Engineer: The target is the probable Fe(2+)-trafficking protein, with this sequence: MSRTVFCHYQQSDAEGLDFVPYPGELGQRIFAHIGKTAWQAWLAHQTMLINENRLSPRDPKHRAFLETELQKFLFERNADKPDGYVAPLGEE

The starting binder is an antibody Fv: VH: QVQLVQSGAEVKKPGASVKVSCKAFGYTFTDYDIHWVRQAPGQGLEWVGWISRNGGVTNYAQKFQGRVTMTRDTSISTAYMELSRLRSDDTAVYYCARYDQLQDALDIWGQGTMVTVSS VL: DIQMTQSPSSVSASVGDRVTIACRASESVYLYLNWYQQRPGKAPQLLIYAASLLHSGVPSRFSGSGSGTDFTLTINSLQPEDFATYYCQQNWGTESTFGGGTKLEIK

This is the structural model for those sequences.
């Protein structure tokens, strides 16, 4: 049975993930607010980052870098309106 | 065509060292990390450690710390694992395996190298 | 490090049977769980990565499920080539660890 979330990345309703895809509070946030399509877009972007920066995801410093980029990609870069956008009536 | 070919079997005495080689064919060696996994006769798989694709980072299982060294030579597409101060319980087949960073998994394995440690 | 417990340690089954193999982690590994098949005298081969995704070329009769600490590998309609030993591997912790293996034998 599929779930629907309001995807922060797409700014629309989307099919949600079937599982929590990432540890910690960030993982819960992703599960609650990111659709499957957006998650797959992140995975493609992550592939590019790994290859461009020649990362090894088991290296703790590289894992920390990828976590920062994950947060930026899903929640900061593509979901927000340009400077000056105001959310309606204090809604998040 | 993608494969890892390991050096031949070794017989060693306790206290000696062994260096196993793992040569890559059919892919860009420097694009992938290499892991090492061993299997004692009749036993399961045991992770030994890994070396990053550029050779700058290694990580070893705690039980091998201080006895194992992993290196790689990109000019000949070869990874190495050296295990020192061998004991009889180091008798095992030692595998090298390619780590695919996208799958987070070991997708290509060498044929294995039997290391026998006996007095 | 993270302990991986497989059960059963062995199972006897016939061609055409459905078999389920369990793997439990001592702490959450999220989806960082892989399954490998090892035929007698051969190197292991990747079957499943990210708990449920089939590696290229793996028949669809193999499936994986689970997240966190509890995982299963299911083989539907066993074939003669499926009689092998199966290992789970967690790849979340600083040390990767394997389960003890499950040997699947012909009945």
């Amino acid at each position: 049975m599929s779930r629907t979330v309001f995807c922060h990345y797409q700014q629309s309703d989307a099919e949600g993930l079937d599982f929590v895809p990432y540890p910690g509070e960030l993982g819960q946030r992703i599960f609650a607010h990111i659709g499957k399509t957006a998650w797959q877009a992140w995975l493609a972007h992550q592939t590019m980052l790994i290859n461009e920066n020649r990362l090894s995801p088991r290296d703790p410093k590289h894992r920390a870098f990828l976590e920062t980029e994950l947060q930026k990609f899903l929640f900061e870069r593509n979901a927000d309106k340009p400077d000056g956008y105001v959310a309606p009536l204090g809604e998040e | 065509q993608v494969q890892l070919v390991q050096s031949g079997a070794e017989v060693k005495k306790p206290g000696a060292s062994v260096k196993v080689s793992c040569k890559a064919f059919g892919y860009t060696f420097t694009d992938y990390d290499i892991h090492w996994v061993r299997q004692a006769p009749g036993q399961g798989l045991e992770w030994v450690g890994w070396i990053s694709r550029n050779g700058g980072v290694t990580n070893y299982a705690q039980k091998f710390q201080g006895r194992v060294t992993m290196t790689r030579d990109t000019s000949i597409s070869t990874a190495y694992m050296e295990l020192s101060r061998l004991r009889s319980d180091d008798t095992a087949v030692y595998y090298c395996a390619r780590y695919d960073q996208l799958q987070d998994a070991l997708d290509i394995w060498g044929q294995g190298t039997m290391v026998t440690v006996s007095s | 490090d993270i302990q991986m417990t497989q059960s059963p340690s062995s199972v006897s089954a016939s061609v055409g049977d459905r078999v389920t193999i369990a793997c439990r982690a001592s702490e959450s590994v999220y989806l960082y769980l892989n399954w490998y098949q090892q035929r007698p005298g051969k190197a292991p081969q990747l079957l499943i990565y990210a708990a449920s995704l089939l590696h290229s070329g793996v028949p669809s009769r193999f499936s994986g499920s689970g997240s966190g600490t509890d995982f299963t590998l299911t083989i539907n309609s066993l074939q003669p080539e499926d009689f092998a030993t199966y290992y789970c591997q967690q790849n979340w912790g600083t040390e990767s660890t394997f389960g003890g293996g499950t040997k699947l034998e012909i009945k």

Where does it sit?

Analyst: Against the target's F19–P23 and R54–D59 loops and nearby helical residues, including T47, I50 and R63. Numbering is sequential along each chain rather than by an antibody scheme. All structures and binding effects here are computed, not measured.

Engineer: The first candidate pairs VH W50M with VL S96D. W50 rests against target S56, R58 and D59, while S96 grazes R58. Is predicted binding up, down or flat?

Analyst: Down, with no reliable pose. Methionine may cover that loop less well than the broad tryptophan ring, but either swap could be responsible.

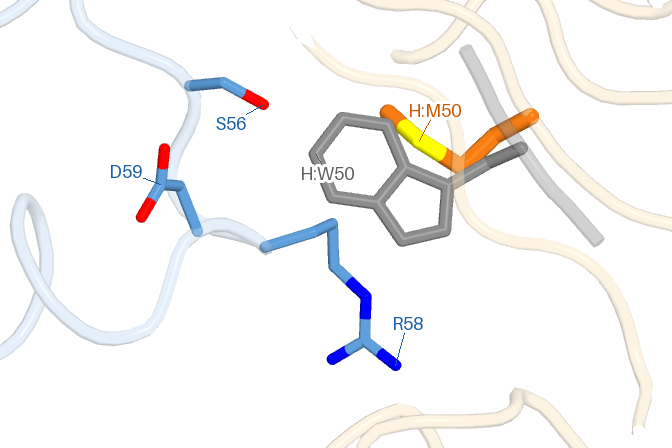
VH W50M, with the old side chain gray, the new one orange, and target S56, R58 and D59 blue. Each close-up shows one of several predicted models, with close polar atoms joined by dashes; the discussion ignores those that don't recur across predictions.

Engineer: VL Y30, in CDR-L1, touches target P23. Is Y30W bad news for binding?

Analyst: Neither good nor bad, as predicted. The larger ring also reaches target V20 and Y22, without evident benefit. The parent sequence, our best so far, stays.

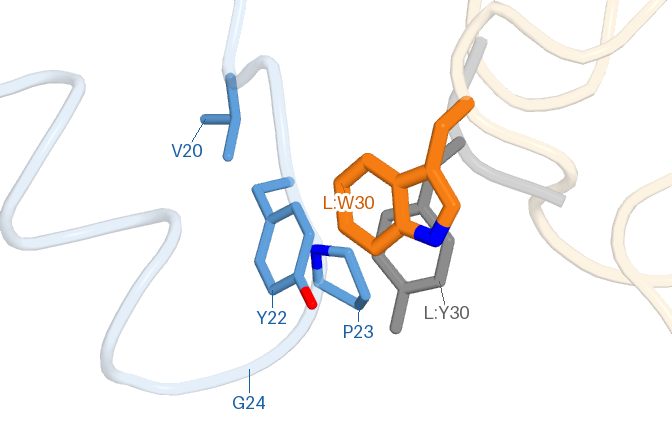
VL Y30W beside target V20, Y22 and P23.

Engineer: VH R53 hydrogen-bonds to the target backbone at I50 and L55, and VL N91 to target R58. Would you expect VH R53K with VL N91Y to loosen the hold?

Analyst: Yes, the predicted hold loosens, and the pose is uncertain. Lysine may fail to reproduce arginine's branched hydrogen bonding, though neither swap is isolated.

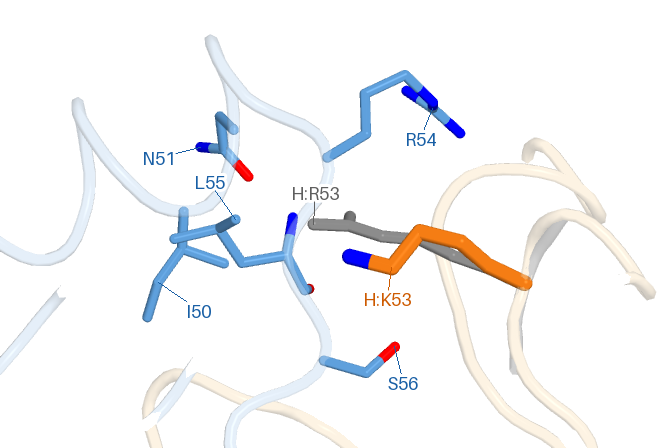
VH R53K, overlaid on the parent pose, near target I50, R54 and L55.

Engineer: VL N91R and S96F change CDR-L3 residues that respectively bond to and brush target R58. Up, down or flat?

Analyst: Predicted binding goes down. No dependable pose emerges, but repulsion between arginines or crowding by phenylalanine is plausible.

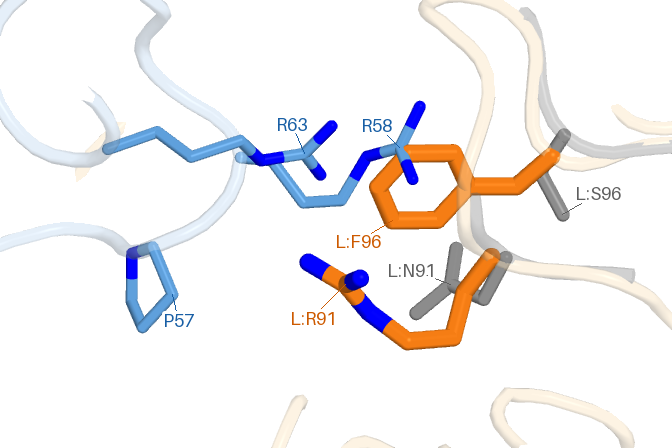
VL N91R and S96F, overlaid on the parent pose, near target R58 and R63.

Engineer: VH Q101, in CDR-H3, lies against target I50 and P57, and VL T94's backbone bonds to target R58. Is Q101W with T94Q bad news?

Analyst: Yes, bad news for predicted binding. The placement is unresolved, so I can only suspect that tryptophan fits poorly there.

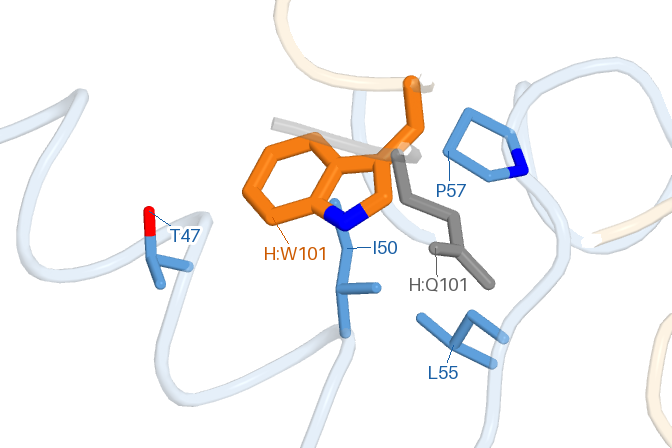
VH Q101W beside target I50 and P57.

Engineer: VH S52 skims target S56, and VL N91 bonds to target R58. Would S52N with N91W loosen the hold?

Analyst: No, the modelled hold tightens, and both enter the parent sequence. W91 lies against target R58, its backbone bonding to R58 and R63, while N52 makes only glancing contact. VH D104 gains a salt bridge to R58, although VL T94 loses its bond. The ring may help position that arginine, but the credit belongs to the pair.

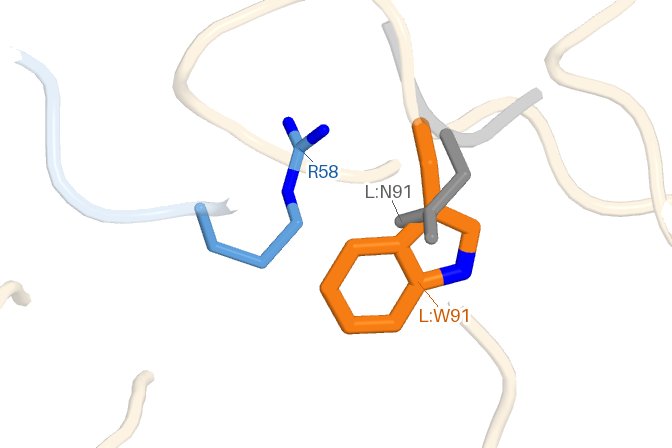
VL N91W beside target R58.

Engineer: VL Y30 now contacts target Y22 and P23. Does Y30L send binding up, down or flat?

Analyst: Far down in the prediction, leaving no trustworthy pose. In this parent sequence, leucine apparently cannot replace the ring's flat surface.

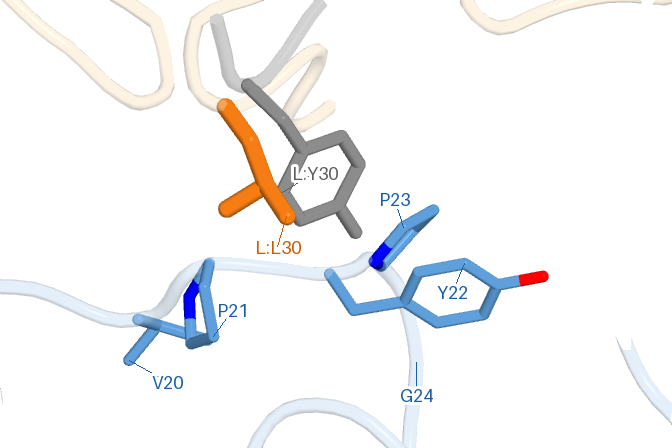
VL Y30L beside target V20, Y22 and P23.

Engineer: VL T94 now lacks a stable target contact. Is T94D bad news?

Analyst: Neither good nor bad for predicted binding. Aspartate finds no steady partner either, so threonine stays.

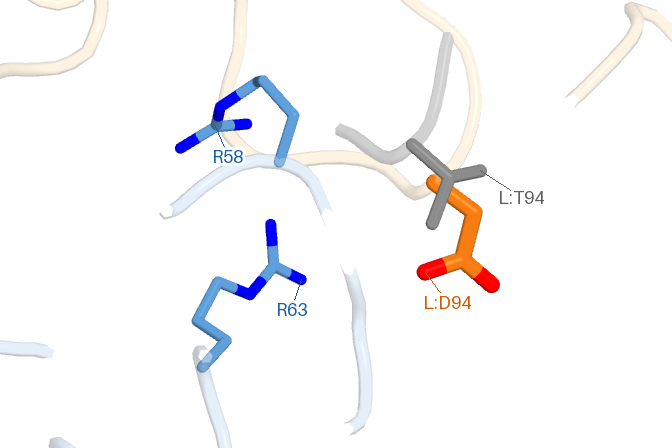
VL T94D near target R58 and R63.

Engineer: VH N54, in CDR-H2, touches target R54 and bonds to its backbone. Would N54Y loosen the hold?

Analyst: Yes, it is predicted to loosen greatly. The pose is unclear, but tyrosine is probably too long to preserve that close hydrogen bond.

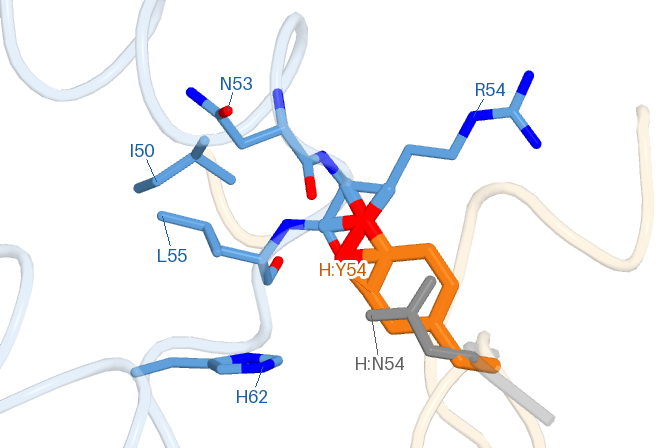
VH N54Y near target R54, L55 and H62.

Engineer: Take VH N54H at that same contact, plus VH L102H, where leucine meets target T47 and I50. Up, down or flat?

Analyst: Computed binding goes far down, without a settled pose. Histidine could disrupt the backbone bond, suit the nonpolar contact poorly, or both.

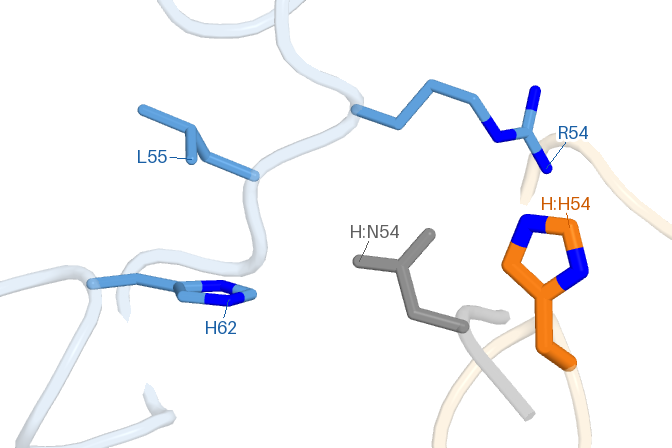
VH N54H, overlaid on the parent pose, near target R54, L55 and H62.

Engineer: VL Y30 touches target Y22 and P23. VL W92 touches target P23 and R63, its backbone bonding to R63. Is Y30L with W92Y bad news?

Analyst: No, good news for predicted binding, and both are kept. L30 covers target V20, Y22 and P23. Y92 keeps P23 but releases R63, and VL Y32 also meets P23. Since Y30L alone does badly, W92Y changes its effect, perhaps because a smaller ring lets these loops settle around the proline.

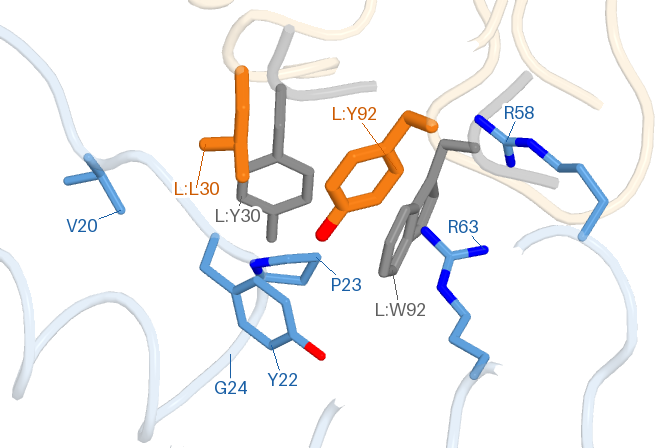
VL Y30L and W92Y near target V20, Y22, P23 and R63.

Engineer: VL T94 still has no steady partner. Would T94D loosen this parent sequence's hold?

Analyst: No, the predicted hold tightens, and the swap is carried forward. D94 now forms a salt bridge with target R63. The preceding swaps may have made that arginine available, which would explain why the same aspartate is neutral without them.

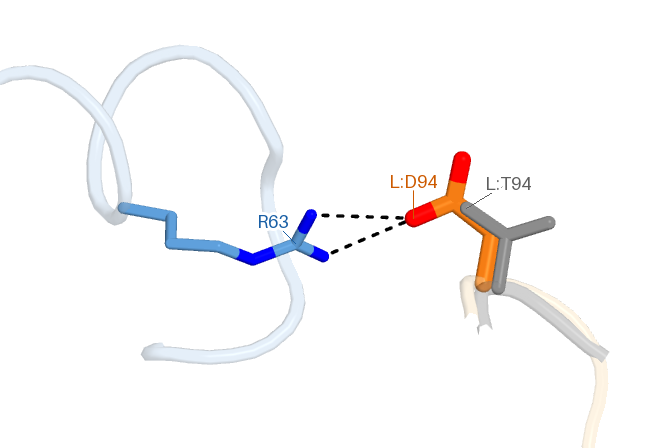
VL T94D beside target R63.

Engineer: VH Q101 contacts target I50 and P57, and VL W91 lies along target R58. With Q101N and W91D, is binding up, down or flat?

Analyst: Far down, as modelled, with no clear pose. Aspartate's charge might suit arginine, but it sacrifices the ring's surface, while asparagine shortens the reach of VH 101. Either could matter.

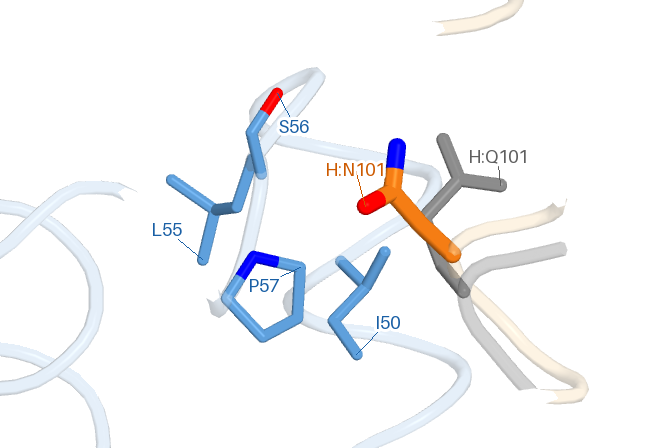
VH Q101N near target I50 and P57.

Engineer: VH D31, in CDR-H1, forms a salt bridge with target R54, and VL Y92 rests on target P23. Is D31E with Y92H bad news?

Analyst: Yes, very bad news for predicted binding. E31 keeps the bridge, whereas H92 only brushes target P23 and R63. That suggests lost proline packing, without clearing the longer glutamate.

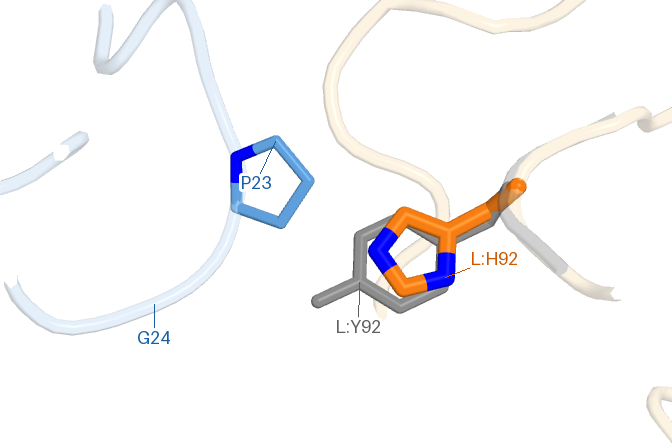
VL Y92H beside target P23 and G24.

Engineer: VH L102 touches target T47, and VL G93's backbone bonds to target R58. Would L102I with G93R loosen the hold?

Analyst: No, it is predicted to tighten, and both join the parent sequence. I102 touches target I50 as well as T47, and R93 preserves the backbone bond. Isoleucine's branching may fit the helix better, though its contribution isn't isolated.

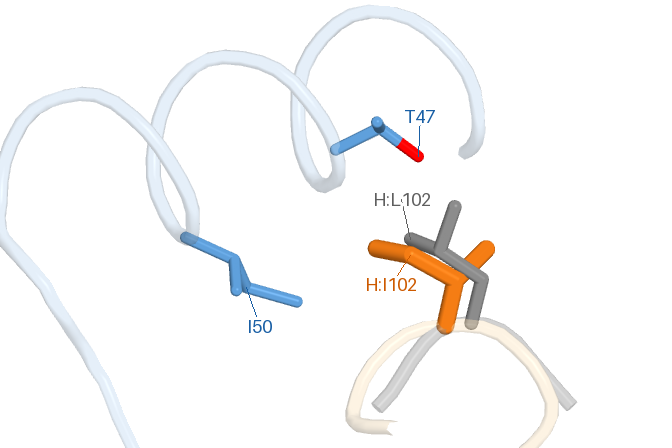
VH L102I beside target T47 and I50.

Engineer: VH D33 hydrogen-bonds to target S56, and VH Q101 still meets target I50 and P57. Up, down or flat for D33N with Q101F?

Analyst: Predicted binding goes far down, and the contacts can't be assigned. Losing the charge may weaken the serine bond, or phenylalanine may crowd its neighbours.

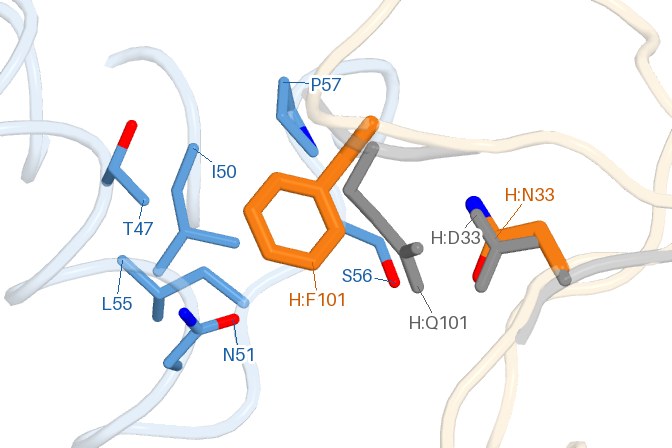
VH Q101F and D33N, overlaid on the parent pose, near target I50, S56 and P57.

Engineer: VH Y99 lies against target R58, and VH I102 against target T47 and I50. Is Y99H with I102L bad news?

Analyst: Yes, very bad in the prediction. Both positions keep those partners, but VH N54 loses a bond to target S56 and VH Q101 loses target I50, while VH R53 gains a bond to target R54's backbone. The loops may shift, though the contacts don't fully explain so large a drop.

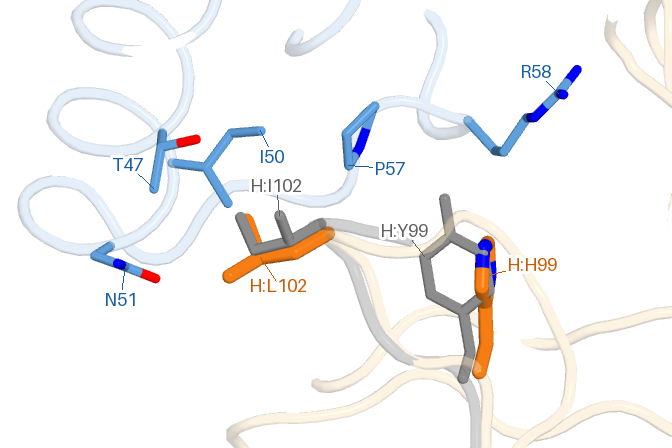
VH I102L and Y99H near target T47, I50 and R58.

Engineer: Which design is best overall?

Analyst: The one carrying VH S52N and L102I with VL Y30L, N91W, W92Y, G93R and T94D. Its interface is confidently modelled, and its predicted binding is far better than the start's: VH: QVQLVQSGAEVKKPGASVKVSCKAFGYTFTDYDIHWVRQAPGQGLEWVGWINRNGGVTNYAQKFQGRVTMTRDTSISTAYMELSRLRSDDTAVYYCARYDQIQDALDIWGQGTMVTVSS VL: DIQMTQSPSSVSASVGDRVTIACRASESVLLYLNWYQQRPGKAPQLLIYAASLLHSGVPSRFSGSGSGTDFTLTINSLQPEDFATYYCQQWYRDESTFGGGTKLEIK

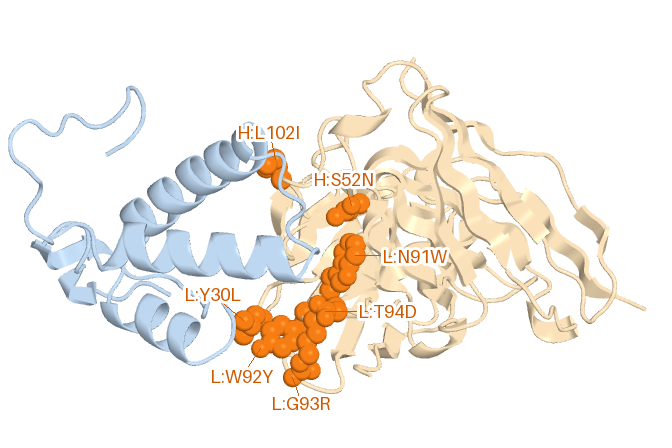
The final complex, with the target pale blue, the binder pale orange and changed side chains as orange spheres.

Engineer: What does this target want from a binder?

Analyst: The predictions favor acids and rings around its arginines. Target R58 takes aromatic VL W91 and VH Y99 plus acidic VH D104. Target R54 pairs with VH D31, and target R63 with VL D94. Nonpolar patches take VH I102 at target T47 and I50, and VL L30, Y32 and Y92 around target P23. Polar VH D33, N52, R53 and N54 supply hydrogen bonds along the target's R54–D59 loop.

The predictions disfavor tyrosine at VH 54, and VL L30 while W92 remains. Candidates replacing VH W50 or Q101, charging VL 91, or introducing histidine at the interface also fare worse, though always as paired swaps. Neighbouring positions are best judged together: VL D94 improves predicted binding only once VL L30 and Y92 are in place.